Interviewer: The site on the bacterial ribonuclease VapC is largely helical and mixes greasy leucines with charged arginines and glutamates. How does a 69-residue minibinder cover the nonpolar parts without stranding the charges?

Designer: We can explore that edit by edit. All structures and binding outcomes here come from computation, and none is measured in an experiment.

Interviewer: The target's sequence is: MRFWDSSALIPLVCEEAISASCRRLLRNDRSVAVWALTRTEMVSAVRRREREGGLDRDETRSALRRIATLAEHWTEVDALAPVRERAERLLGLHPLASADALQLAAALALAQDRPRGRPFVTADDRLGRAAEAEGFEVAIPRA

The starting binder is: GPGRAPTEEDRIEDEAERQLYKLVLGRLEEFIRDAEEHGDDEEVIELMRRAYRKFKAAYEEFERRVRAR

This is the structural model for those sequences.
Amino acid sequence: MRFWDSSALIPLVCEEAISASCRRLLRNDRSVAVWALTRTEMVSAVRRREREGGLDRDETRSALRRIATLAEHWTEVDALAPVRERAERLLGLHPLASADALQLAAALALAQDRPRGRPFVTADDRLGRAAEAEGFEVAIPRA
Amino acid sequence: GPGRAPTEEDRIEDEAERQLYKLVLGRLEEFIRDAEEHGDDEEVIELMRRAYRKFKAAYEEFERRVRAR
Repeated sequence: MRFWDSSALIPLVCEEAISASCRRLLRNDRSVAVWALTRTEMVSAVRRREREGGLDRDETRSALRRIATLAEHWTEVDALAPVRERAERLLGLHPLASADALQLAAALALAQDRPRGRPFVTADDRLGRAAEAEGFEVAIPRA
Repeated sequence: GPGRAPTEEDRIEDEAERQLYKLVLGRLEEFIRDAEEHGDDEEVIELMRRAYRKFKAAYEEFERRVRAR
């Protein structure tokens, strides 16, 4: 099971330079864990791309269907109290936006604060550095 | 024994937790508003509303626990 940040999941539903790398990571371990807001964030990101002209209507429908398919089988970290405690600490230690701190806090809660040997997948270098500093095995998909 | 009175540390921690609930609910409200404003499918909007209701219920349970202390 790998914890996936939203930035590494969008390439699975919208074609980007790193999509092949993200698909390879998913193929190697299909067990996905995410933060509770991740599905909503992905839907919002896809709709934003459509409004900005980056996706047509058919591409948007396809992306939304792929999000639904991913979400059918993933594990959501949705207990806010354990995530809150960890997010507060992370914001004090790392230069992270609150949304990124919540994702990393969710991963730590899932790992029961034992991140060593546990994979964290992100396309965001800042979040990746924070996850590595916390002890995760960070996978950054590259083109 | 009986519960102790809230300390200043308890009040600070409770307020921090409250603000995180408000942050999460606020983000979901923004997603919902954006979806409604741009005429997204009702299925998409309902997905966001279900997430909102889940965290809203968790927030209300949190406030009940704080009041009961």

The first step is V44->T, in the binder's second helix. The start has no reliable pose, so the valine has no known partners. Would you call the result stronger or weaker?

Designer: Much stronger, by prediction, and it becomes the best design so far. A pose emerges with the threonine just grazing target V43, R47 and L64. Threonine is valine's size but carries a hydroxyl, which may suit a spot beside an arginine, though such light contact hardly explains the gain.

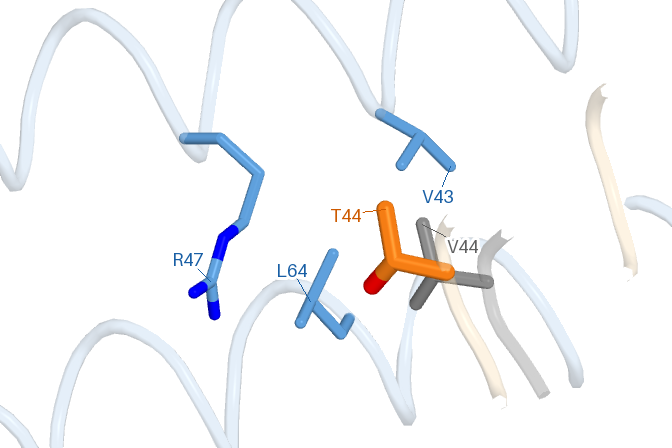
V44->T near target V43, R47 and L64, with the old side chain gray, the new one orange and the target's residues blue. The close-ups each come from a single predicted structure, whose polar contacts are dashed; the description keeps to bonds found in a majority of the models.

Interviewer: Next comes L28->M + K54->R + F55->L. Binder L28 rests on target L37 and T40, K54 forms a salt bridge with target D78, and F55 lies against target A36 and L80. What happens to affinity?

Designer: Predicted affinity falls sharply, and no dependable pose remains. The edits preserve general chemistry, so shape may matter here, but I can't single out a culprit.

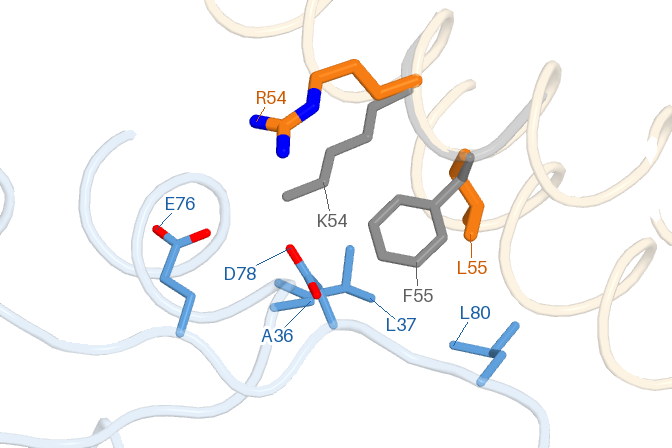
F55->L and K54->R laid onto the earlier design's pose, with target A36, L37, E76, D78 and L80.

Interviewer: Binder H38, in the first helix, leans on target R51. Would H38->Y be a step backward?

Designer: Yes, modelled binding worsens. The tyrosine keeps that contact and hydrogen-bonds to target E50, while binder F55 picks up target L37. However, binder D34 loses its salt bridge to target R51, which may outweigh those gains.

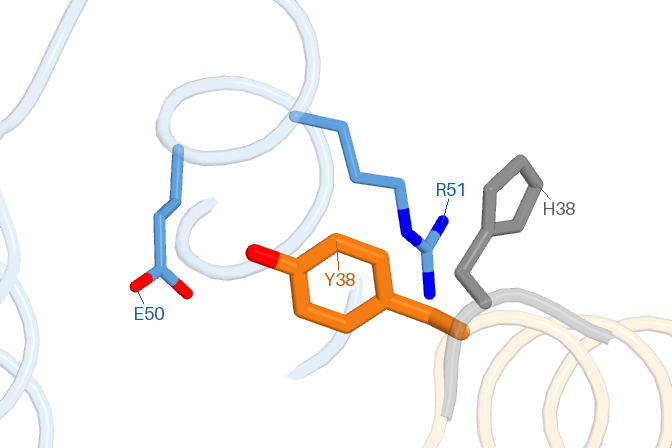
H38->Y beside target E50 and R51.

Interviewer: Along that helix, binder L20 touches target L80, R84 and L102, V24 touches target L37 and L80, and L28 touches target L37 and T40. Does L20->W + V24->N + L28->I enhance binding?

Designer: No, it greatly reduces predicted binding, leaving the placement uncertain. A bulky indole, a polar amide facing leucines and a differently branched side chain could each disturb this nonpolar stripe.

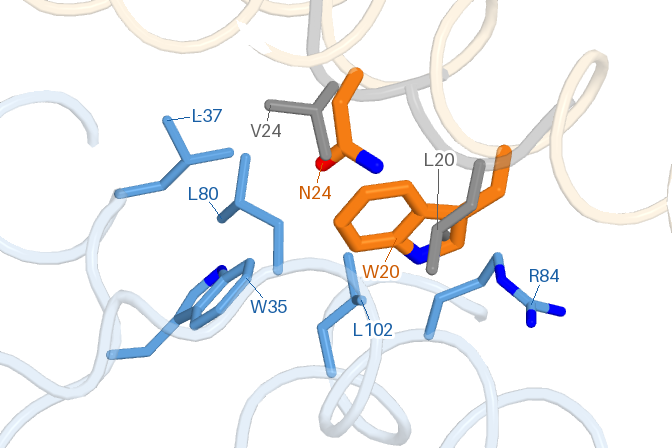
L20->W and V24->N with target W35, L37, L80, R84 and L102.

Interviewer: Binder T44 only brushes target V43, R47 and L64. Does T44->W weaken the interaction?

Designer: Yes, severely in the prediction, which no longer settles on a pose. Light contact need not mean spare room, and tryptophan is probably too big here.

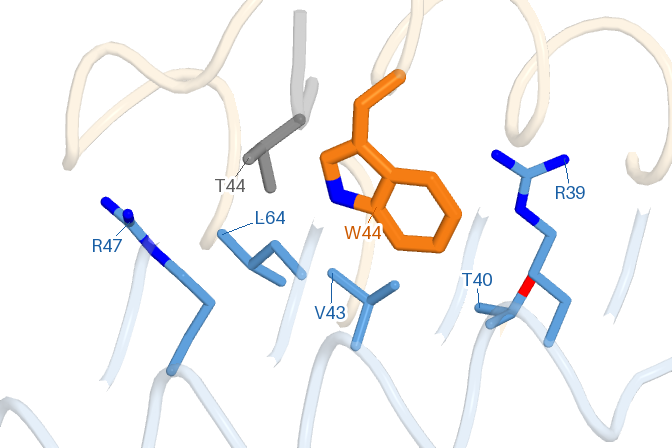
T44->W among target R39, T40, V43, R47 and L64.

Interviewer: Binder V24 sits against target L37 and L80. Is the V24->M variant a stronger binder?

Designer: No, it's predicted to be weaker. Methionine reaches target W35 and L102 instead, although binder F55 gains contact with target L37. A compact, branched side chain may fit this spot better than a long, flexible one.

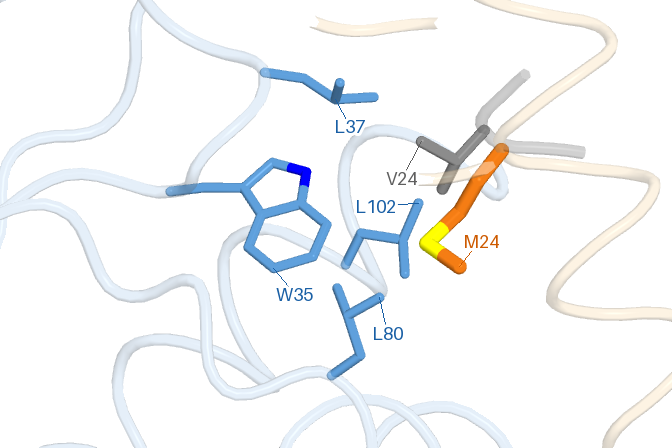
V24->M with target W35, L37, L80 and L102.

Interviewer: Binder R27, also in the first helix, makes glancing contact with target L37. With R27->Y, is the result stronger or weaker?

Designer: Weaker, as computed, even though the ring settles more fully against target L37. The contacts don't explain that, although losing the positive charge could matter.

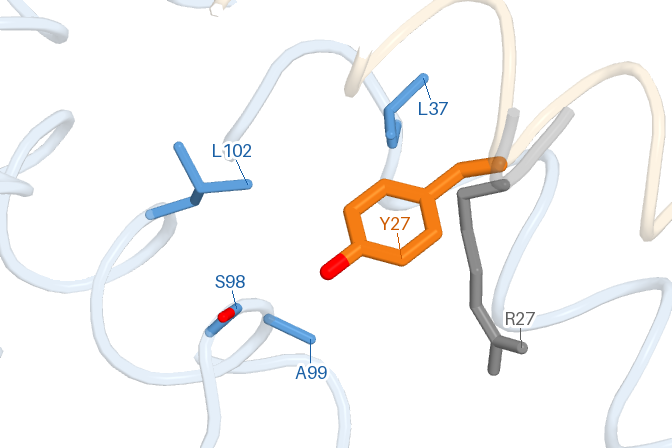
R27->Y near target L37, S98, A99 and L102.

Interviewer: Binder L20 meets target L80, R84 and L102, F31 covers target T40, E41 and S44, and L47 rests on target R39. What happens to affinity with L20->I + F31->A + L47->Q?

Designer: Modelled affinity drops steeply. The isoleucine keeps only target R84, the alanine scarcely reaches target T40 and S44, and the glutamine stays on target R39. Lost nonpolar packing is the likely cost, though I can't apportion it among the edits.

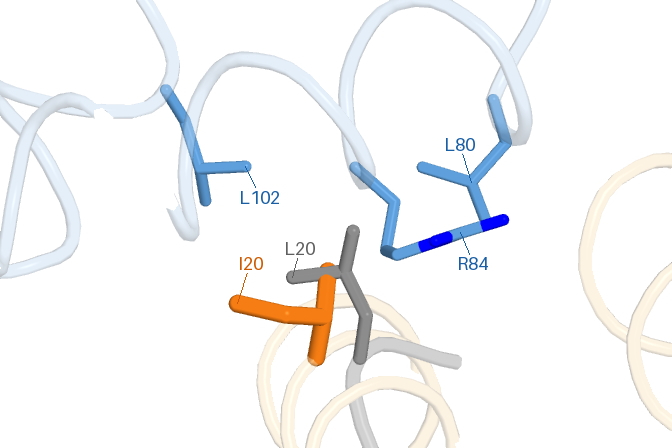
L20->I with target L80, R84 and L102.

Interviewer: Now take F31->Y + L47->F + K54->R. Binder F31 and L47 start from those same contacts, and K54 pairs with target D78. Would this be a step backward?

Designer: Yes, computed binding worsens. The tyrosine retains the old ring's partners, the phenylalanine adds target T40 and V43, and binder T44 packs against target R47. But the arginine pairs with target E76 in place of D78, binder E17 loses its packing on target R84, and binder L20 leaves target L102. Perhaps gains at one end of the interface loosen the other.

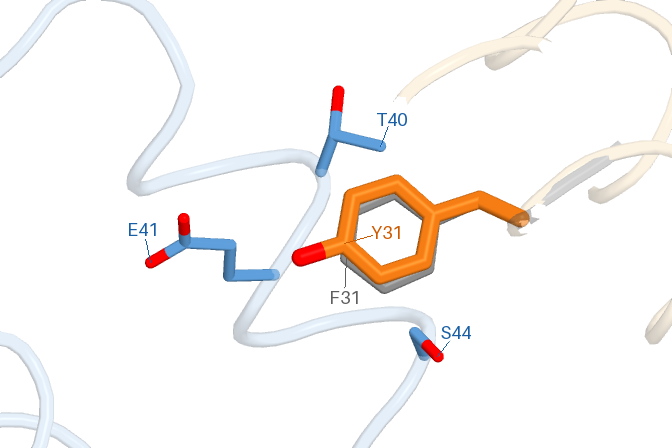
F31->Y against target T40, E41 and S44.

Interviewer: Binder F31 spans target T40, E41 and S44. Does F31->V alone enhance binding?

Designer: No, it cuts predicted binding heavily. Valine reaches only target T40. This isolated edit suggests that the ring's breadth is needed to cover this stretch of helix.

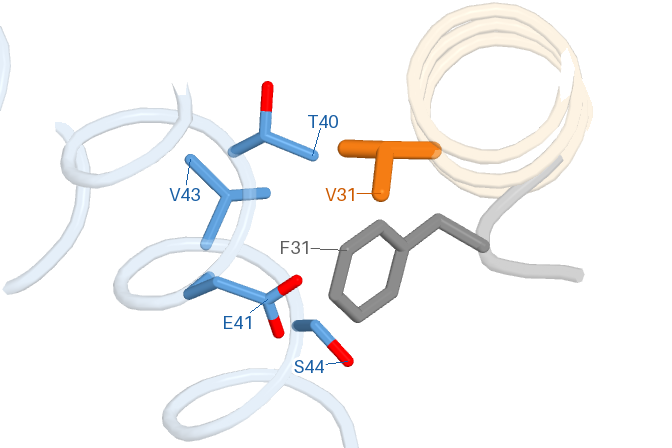
F31->V with target T40, E41, V43 and S44.

Interviewer: Binder L47, in the second helix, lies along target R39. Does L47->E weaken the interaction?

Designer: Yes, the modelled interaction is far weaker, with no trustworthy pose. An acid beside an arginine looks attractive, but the leucine probably uses the arginine's hydrocarbon stem, where a charge would be costly to bury.

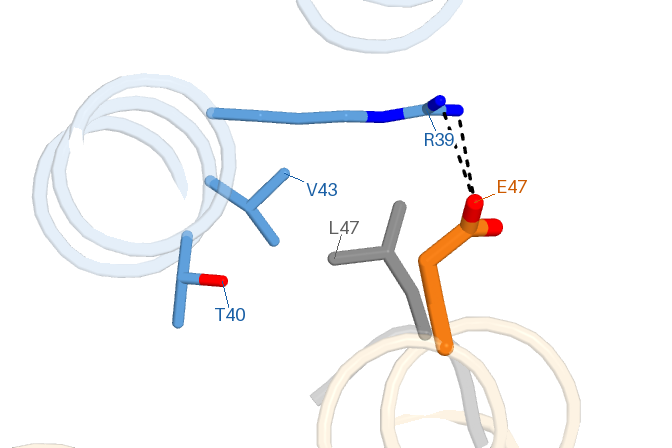
L47->E near target R39, T40 and V43.

Interviewer: Starting again from that leucine on target R39, is L47->Y a stronger binder?

Designer: No, it's expected to be much weaker, and again the pose is unresolved. Phenylalanine here still allowed a pose, albeit alongside other edits, so the hydroxyl's polarity or extra length may be the trouble.

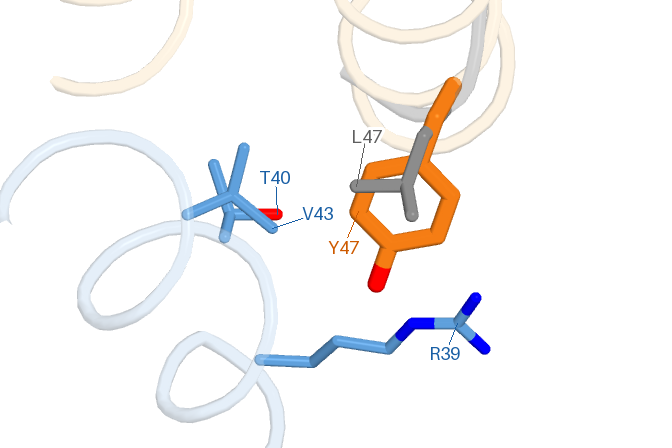
L47->Y near target R39, T40 and V43.

Interviewer: Its neighbour, binder M48, contacts target T40 and S44. Would you call M48->Y stronger or weaker?

Designer: Far stronger in the prediction, making it the best design so far. The tyrosine keeps those partners, adds target V43 and hydrogen-bonds to the backbone of target S44. A rigid ring with an anchored hydroxyl probably explains the gain. Elsewhere, binder E17 makes a backbone hydrogen bond with target E88, and binder F55 meets target W35. The gain comes despite binder D40 nearing the like-charged target E50, binder L20 and Y21 leaving target L80, and binder L28 leaving target T40.

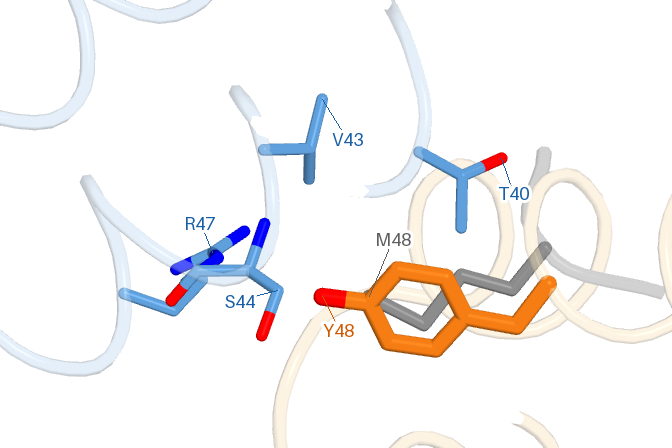
M48->Y with target T40, V43, S44 and R47.

Interviewer: In that design, binder I12 has no lasting target contact, L20 touches target R84 and L102, and V24 just skims target L37 and L102. What happens to affinity with I12->E + L20->F + V24->I?

Designer: Predicted affinity rises, and all three edits join the best design so far. The glutamate has no steady partner, the phenylalanine spans target L80, R84 and L102, and the isoleucine sits firmly on target L37. Binder Y21 and L28 regain target L80 and T40, respectively, while the new contacts with target E88 and W35 disappear. Fuller nonpolar packing is a plausible cause, but no edit earns the credit alone.

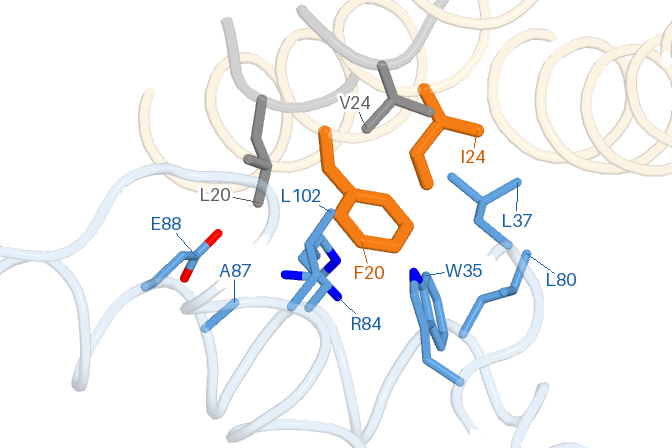
L20->F and V24->I with target W35, L37, L80, R84, A87, E88 and L102.

Interviewer: Binder I24 now rests on target L37. Would I24->G be a step backward?

Designer: Yes, predicted binding worsens. Glycine hardly reaches that leucine, so it likely leaves a gap, and its flexibility may also loosen the helix.

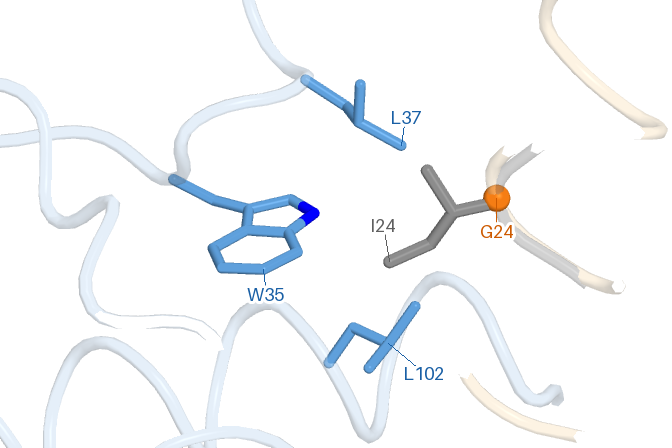
I24->G with target W35, L37 and L102.

Interviewer: Binder D10, early in the first helix, has no consistent partner on the target. Does D10->E enhance binding?

Designer: No, computed binding is about the same, so the aspartate stays. The glutamate finds no partner either, as one might expect when the same charge is kept away from the interface.

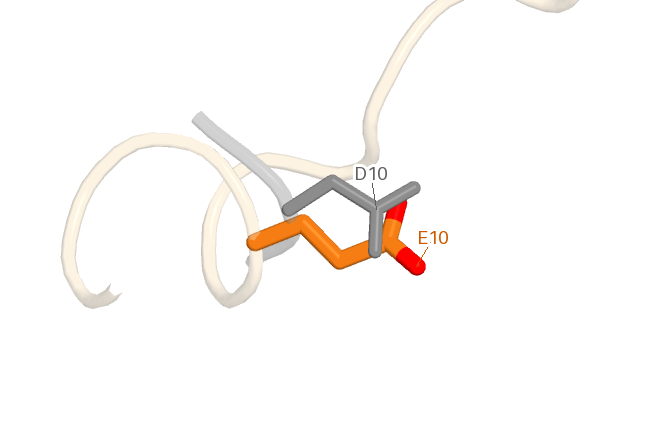
D10->E, with no target residue close enough to be drawn.

Interviewer: Binder Y21 lies against target L80. Does Y21->F weaken the interaction?

Designer: No, the predicted interaction is essentially unaffected, and the tyrosine is retained. Phenylalanine touches the same leucine, suggesting that the ring matters more than the hydroxyl. Binder E17 loses its salt bridge to target R84 without an evident cost.

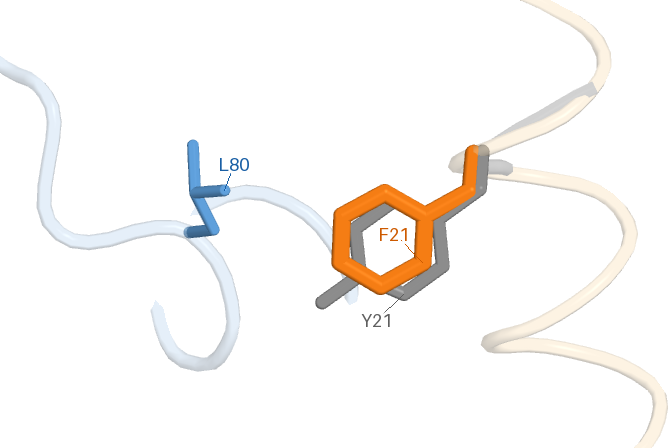
Y21->F beside target L80.

Interviewer: Binder F20 covers target L80, R84 and L102. Is F20->R a stronger binder?

Designer: No, it's modelled as far weaker. The arginine forms a salt bridge with target E88, and binder Y21 gains contact with target R84. But the new side chain abandons both leucines and puts its positive charge against target R84. One ion pair apparently can't repay that.

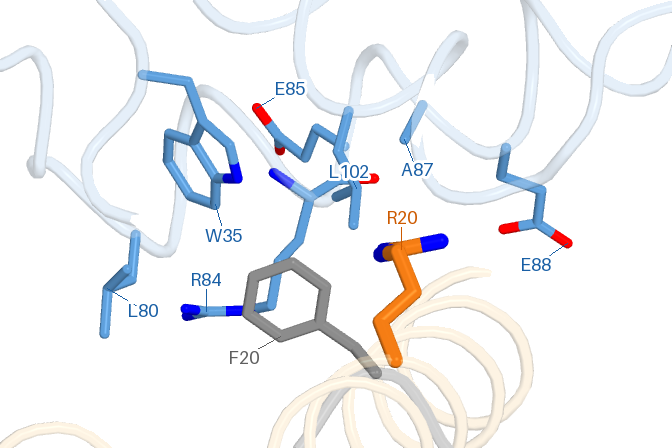
F20->R with target W35, L80, R84, E85, A87, E88 and L102.

Interviewer: Which design comes out best overall?

Designer: The one carrying I12->E + L20->F + V24->I + V44->T + M48->Y. It has a confidently modelled interface and is predicted to bind far better than the start.

Its sequence is: GPGRAPTEEDREEDEAERQFYKLILGRLEEFIRDAEEHGDDEETIELYRRAYRKFKAAYEEFERRVRAR

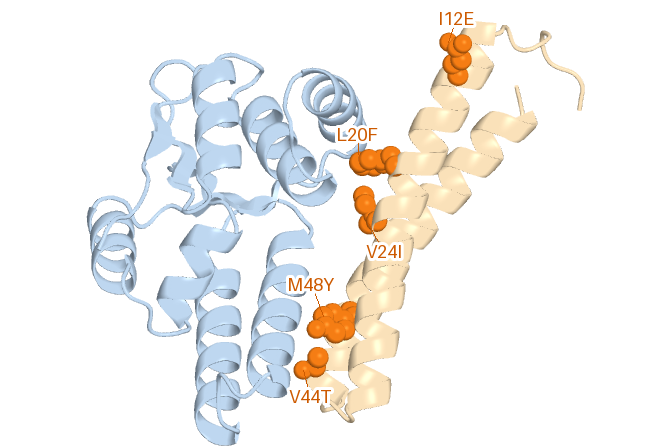
The whole final complex, with the target pale blue, the binder pale orange and the side chains that differ from the start as orange spheres.

Interviewer: So what does this target want from a binder?

Designer: The predictions favor a closely fitted nonpolar face. On the binder's first helix, that means F20 over target L80, R84 and L102, a ring at 21 against target L80, branched I24 and L28 on target L37, and broad F31 across target T40, E41 and S44. On the second helix, they favor small, polar T44, which ends up hydrogen-bonded to target R47, along with L47 against target R39 and Y48 bonded to the backbone of target S44. Binder F55 adds cover over target L37 and L80.

Salt bridges surround that face, joining binder E17 to target R84, binder R27 to target E41, binder D40 and D41 to target R47, and binder K54 to target D78, though these were not tested one by one.

The predictions argue against charge at binder positions 20 and 47, shrinking 24 or 31, methionine at 24, a bulky ring at 44, and tyrosine at 27, 38 or 47. A new hydrogen bond or salt bridge seems to help most when the packing around it survives.